Researcher: The target is a YopX protein domain-containing protein from Flavobacteriales: MKNTYKRMPEQIRIDYEDLTETKKVNIYTGGLYMDYKGEPFTGFAVGTDYASGKREVTWEQQYVKGEGIGWSIDYYNNGMIKNESLDIGATNVYFVEYDEEGNSLGDNFFAEDLLEELCEIIGEDPKNAKPLELN

The starting design is a 72-residue minibinder: MSKKEYSEEFREYIKELAREVGAEFSEEDVDRVLDLFEKHNPYFDPNSLRGKINRGVRDALKGNIYLFLASR

Where do they meet?

Modeller: The binder's second helix, following loop and third helix cover target strands and loops. The target offers nonpolar surfaces at Leu32, Ala90 and Phe95, among acidic residues such as Glu21 and Asp87. All structures and binding effects here are computed, and would need testing at the bench.

Researcher: Binder Ala60, in the third helix, grazes target Thr29, Gly30, Gly31 and Ala90. Does binding survive changing alanine 60 to leucine?

Modeller: Yes, predicted binding is about the same. Leucine rests against target Thr29, Gly31, Gly89 and Ala90, but binder Asn41 and Leu49 lose contacts, perhaps cancelling the gain. The starting design remains the baseline.

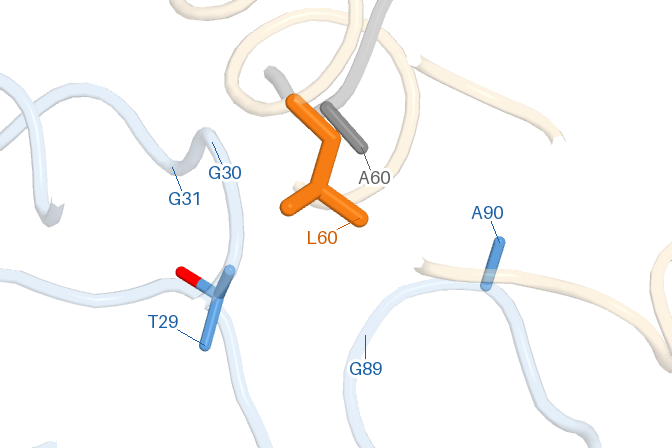
Alanine 60 to leucine, with the old side chain gray, the new orange, and target residues, including Thr29 and Ala90, blue. Only one of the repeated predictions is pictured each time, with dashes for its possible hydrogen bonds; the text goes by what most predictions agree on, which may be fewer bonds.

Researcher: Binder Phe37 and Phe44 touch target Ala90, and Arg50 forms a salt bridge with target Glu97. Would changing phenylalanine 37 to arginine, phenylalanine 44 to valine and arginine 50 to glutamate weaken binding?

Modeller: Yes, predicted binding is far worse, with no reliable placement. Glutamate might repel Glu97, but the three effects cannot be separated.

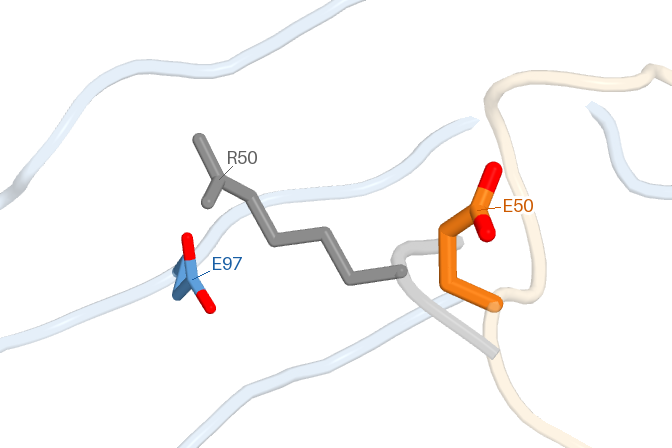
Arginine 50 to glutamate, overlaid on the earlier pose beside target Glu97.

Researcher: In the third helix, Arg55 lies against target Tyr16, Trp59 and Gln61. True or false: arginine 55 to serine makes a weaker binder.

Modeller: True, as modelled. Serine keeps only Gln61, probably being too short to cover the aromatic rings.

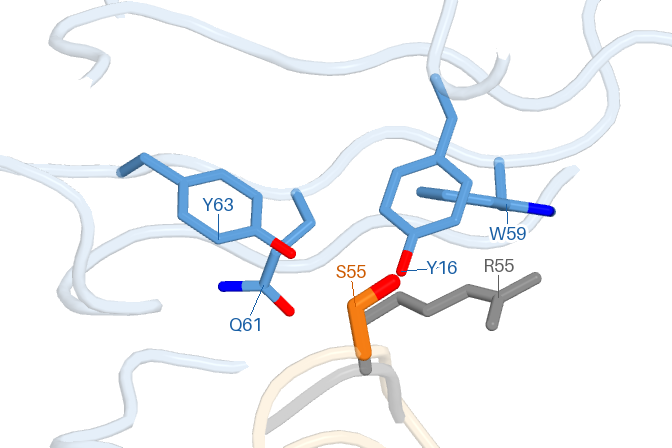
Arginine 55 to serine, near target Tyr16, Trp59 and Gln61.

Researcher: The binder loop's Asn41 hydrogen-bonds to target Thr29's backbone and touches Ala90. Is asparagine 41 to tyrosine likely to strengthen binding?

Modeller: Yes, that is the prediction. Tyrosine keeps the bond and packs against Thr29, Gly89 and Ala90, so its ring plausibly bridges two target loops better. This candidate becomes the baseline.

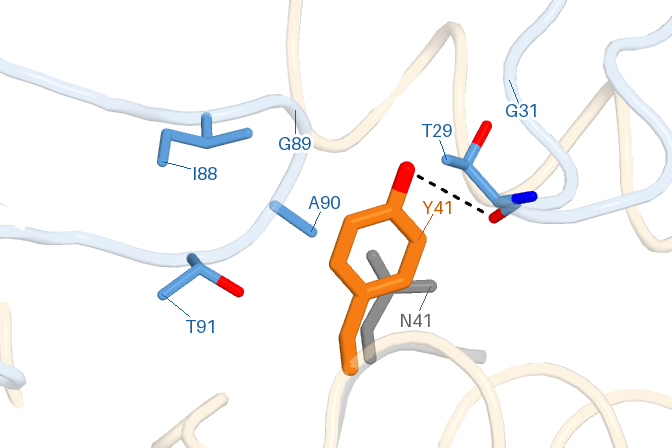
Asparagine 41 to tyrosine, near target Thr29, Gly89 and Ala90.

Researcher: Lys62, in the third helix, touches target Leu32 and pairs with Glu21. Does binding survive lysine 62 to glutamine intact?

Modeller: No, it is predicted to weaken. Neutral glutamine keeps Leu32 but loses the salt bridge, suggesting the charge matters.

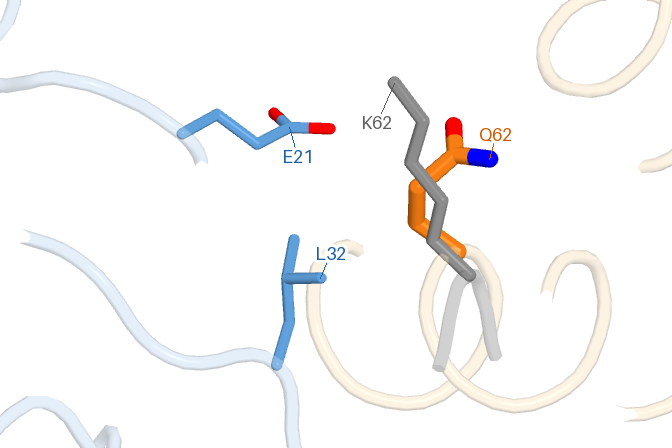
Lysine 62 to glutamine, near target Glu21 and Leu32.

Researcher: In the same helix, Asn64 shares a backbone hydrogen bond with target Gly30. Would the candidate changing asparagine 64 to phenylalanine bind less well than the baseline?

Modeller: Yes, less well by prediction. The ring contacts Gly30, but the bond disappears and binder His40 shifts partners. The bulk may disturb the backbone fit.

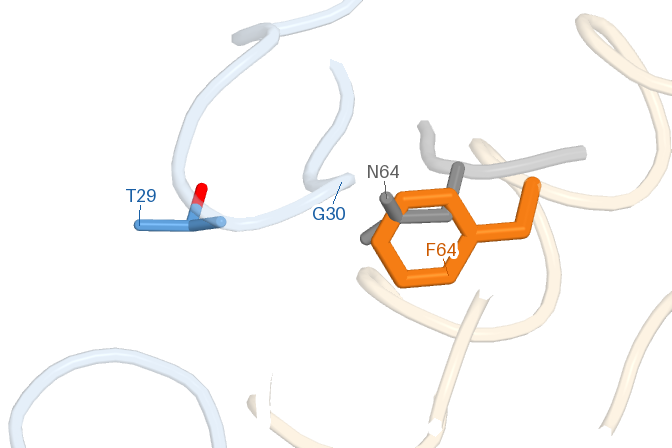
Asparagine 64 to phenylalanine, near target Thr29 and Gly30.

Researcher: In the binder loop, Phe44 touches target Ala90 and Leu49 touches target Phe95. True or false: phenylalanine 44 to glycine with leucine 49 to alanine weakens binding.

Modeller: True, and the computed loss is large. Glycine only brushes Ala90, alanine only brushes target Asn92, and binder Arg50 loses its salt bridge. Removing both large side chains probably loosens the loop.

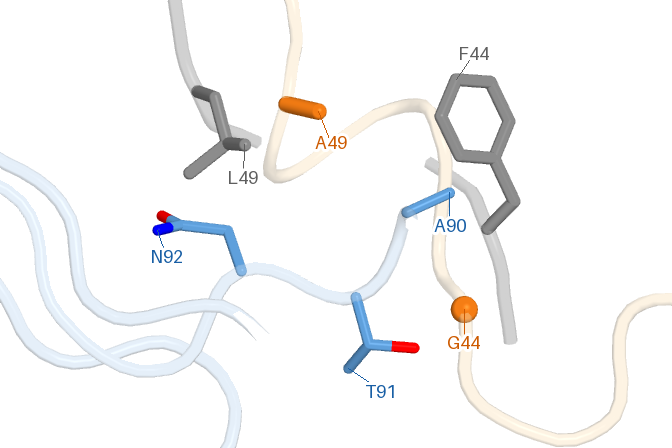
Phenylalanine 44 to glycine and leucine 49 to alanine near target Ala90 and Asn92, with the old binder overlaid on the new pose.

Researcher: Binder Tyr41 contacts target Thr29, Gly89 and Ala90; Tyr43 contacts target Thr91, Ala111 and Leu114; Arg55 contacts target Tyr16, Trp59 and Gln61. Are tyrosine 41 to histidine, tyrosine 43 to tryptophan and arginine 55 to valine together likely to strengthen binding?

Modeller: No, they are expected to weaken it. Histidine adds a hydrogen bond to Thr91 but loses packing against Thr29, tryptophan loses Leu114, and valine loses Gln61. Any of these losses could contribute.

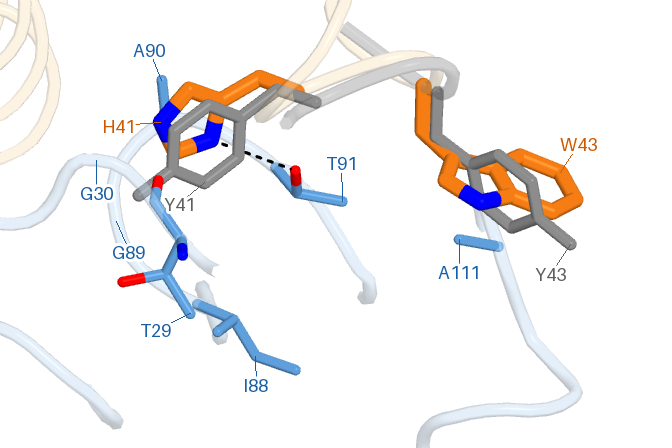
Tyrosine 41 to histidine and tyrosine 43 to tryptophan, near target Thr29, Thr91 and Ala111.

Researcher: The binder loop's Arg50 pairs with target Glu97. Does binding survive arginine 50 to isoleucine intact?

Modeller: No, predicted binding falls sharply, and no dependable pose emerges. Both replacements so far remove the positive charge, which may help position the loop.

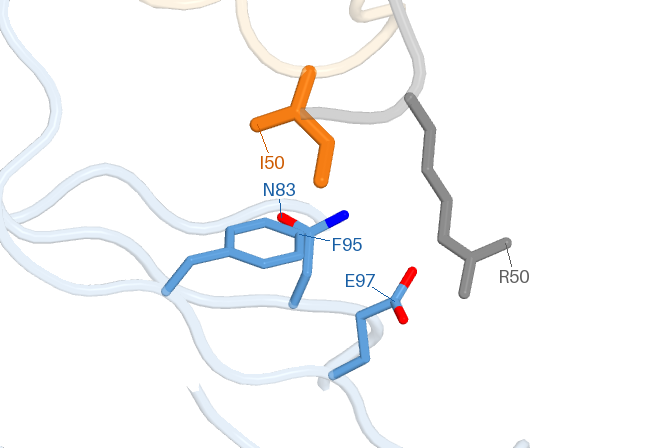
Arginine 50 to isoleucine, overlaid on the earlier pose near target Phe95 and Glu97.

Researcher: His40, in the second helix, touches target Thr29, while binder Lys62 contacts target Glu21 and Leu32. Would a candidate with histidine 40 to tyrosine and lysine 62 to histidine bind less well?

Modeller: Yes, far less well in the prediction, and its placement is uncertain. Losing lysine's charge fits the glutamine result, though tyrosine may also hurt.

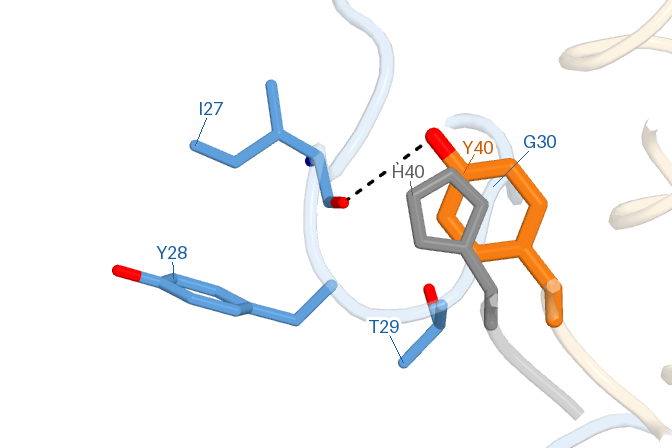
Histidine 40 to tyrosine, near target Tyr28 and Thr29.

Researcher: Arg32, in the second helix, has no lasting target contact. The binder loop's Lys52 pairs with target Asp74 and hydrogen-bonds to Asn83. True or false: arginine 32 to glutamate with lysine 52 to arginine weakens binding.

Modeller: False, predicted binding strengthens, and both enter the baseline. Glu32 still lacks a steady partner, while Arg52 keeps lysine's partners and adds a hydrogen bond to target Ser72. Its broader charged group may explain the gain, though neither change is isolated.

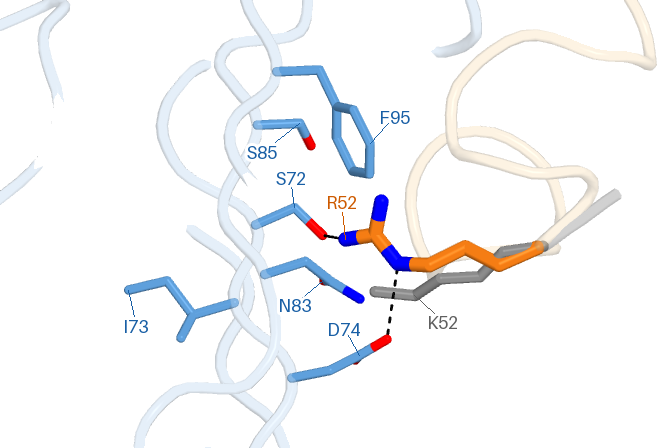
Lysine 52 to arginine, near target Ser72, Asp74 and Asn83.

Researcher: Binder Arg52 now holds that network. In the third helix, Gly63 skims target Val25, Gly30 and Leu32, and Asn64 skims target Thr29 and Gly30. Are arginine 52 to tyrosine, glycine 63 to methionine and asparagine 64 to threonine likely to strengthen binding?

Modeller: No, modelled binding is much weaker, without a trustworthy pose. Lost charge at 52 or crowding at 63 are possible causes.

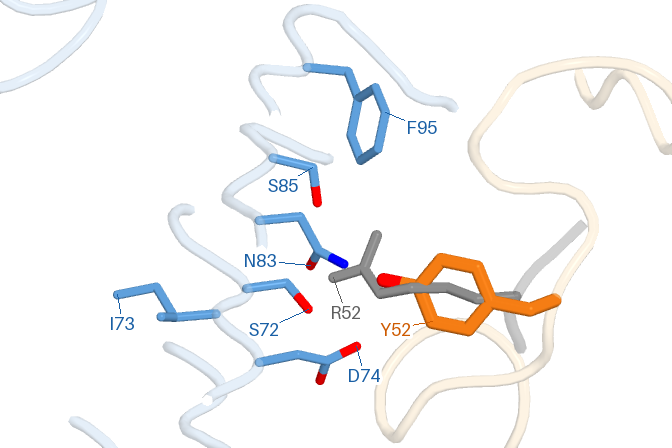
Arginine 52 to tyrosine, overlaid on the earlier pose near target Ser72, Asp74 and Asn83.

Researcher: Binder Phe37 touches target Ala90, Leu49 touches target Asn92 and Phe95, and Ala60 grazes target Gly30 and Ala90. Does binding survive phenylalanine 37 to tyrosine, leucine 49 to tyrosine and alanine 60 to valine intact?

Modeller: No, it is predicted to weaken. Tyr37 keeps Ala90, Tyr49 keeps only Phe95, and Val60 meets target Gly89. All are bulkier, but the contacts reveal no clear cause.

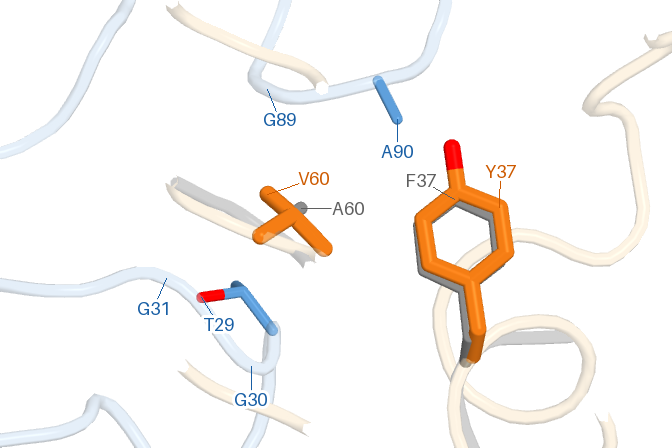
Alanine 60 to valine and phenylalanine 37 to tyrosine, near target Gly89 and Ala90.

Researcher: With binder Leu49 still against target Asn92 and Phe95, would changing leucine 49 to isoleucine give poorer binding?

Modeller: No, it is predicted to bind better, and becomes the baseline. Isoleucine keeps only Phe95, and binder Phe44 loses target Ala90, so the contacts don't explain the gain.

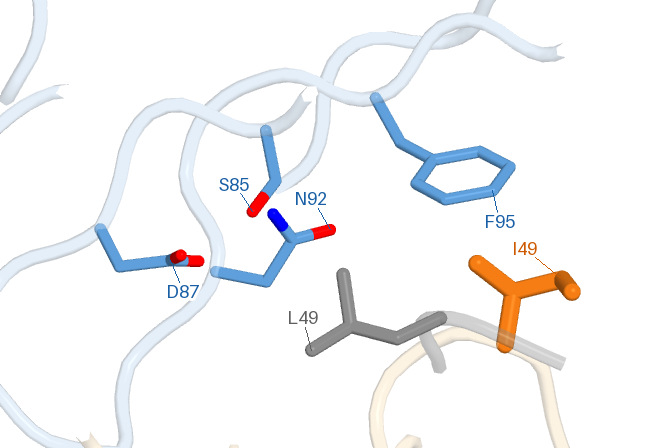
Leucine 49 to isoleucine, near target Asn92 and Phe95.

Researcher: Binder Ile49 touches target Phe95, and Arg52 engages target Asp74, Asn83 and Ser85. True or false: isoleucine 49 to tyrosine with arginine 52 to leucine makes a weaker binder.

Modeller: True, far weaker as computed. Tyrosine retains Phe95, but leucine finds no stable partner. Losing the salt bridge and hydrogen bonds is a plausible cause, although tyrosine may share the blame.

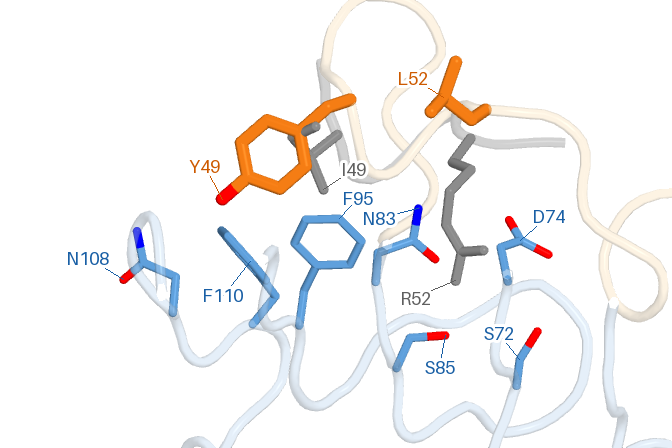
Isoleucine 49 to tyrosine and arginine 52 to leucine, near target Asp74, Asn83 and Phe95.

Researcher: In this baseline, Glu16 in the first helix and Tyr43 and Ile53 in the loop lack steady target contacts. Are glutamate 16 to lysine, tyrosine 43 to arginine and isoleucine 53 to valine likely to strengthen binding?

Modeller: Yes, by prediction, and all three are kept. Only Arg43 engages the target, lying against Thr91, Ala111 and Leu114 and forming a salt bridge with Asp113. Binder Phe44 also regains target Ala90. The new charge pair may help, but its effect isn't isolated.

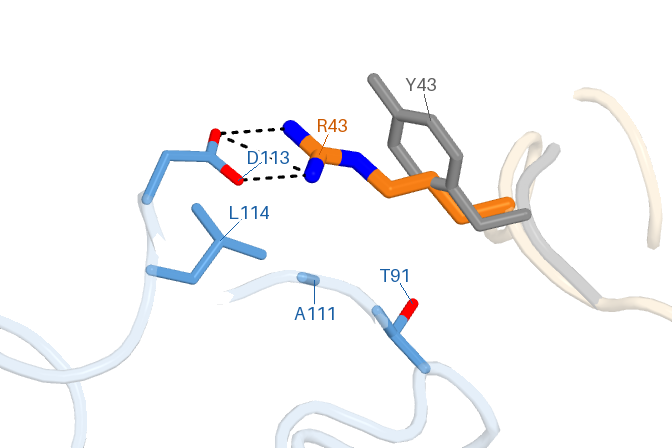
Tyrosine 43 to arginine, near target Thr91, Ala111, Asp113 and Leu114.

Researcher: Which design is best overall?

Modeller: That candidate, which is predicted to bind far better than the start. It carries Lys16, Glu32, Tyr41, Arg43, Ile49, Arg52 and Val53: MSKKEYSEEFREYIKKLAREVGAEFSEEDVDEVLDLFEKHYPRFDPNSIRGRVNRGVRDALKGNIYLFLASR

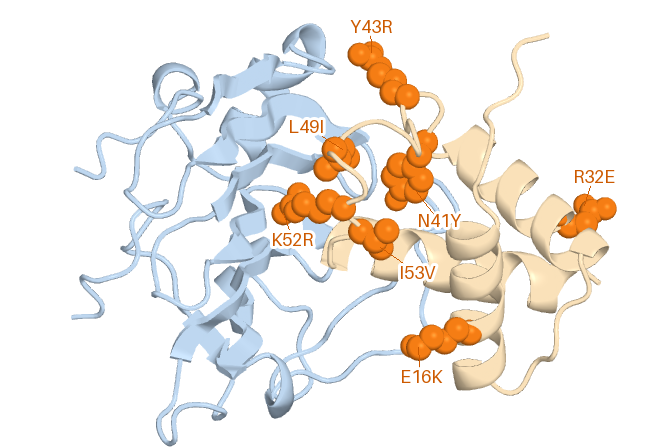
The final complex, with the target pale blue, the binder pale orange and changed side chains as orange spheres.

Researcher: What does this target want from a binder?

Modeller: The predictions favor long, positive side chains facing its acidic residues: binder Arg43 at target Asp113, Arg52 at target Asp74, and Arg58 and Lys62 at target Glu21. Binder Arg50 also seems worth keeping, although its salt bridge is absent from the final interface.

For packing, they favor aromatic rings at binder positions 37, 41 and 44 around target Ala90, isoleucine at 49 against target Phe95, and arginine's long reach at 55 across target Tyr16 and Trp59. They disfavor removing the charge at 50 or 62, shortening 55, placing phenylalanine at 64, and shrinking 44 and 49 together. Combinations that leave position 52 uncharged also look best avoided.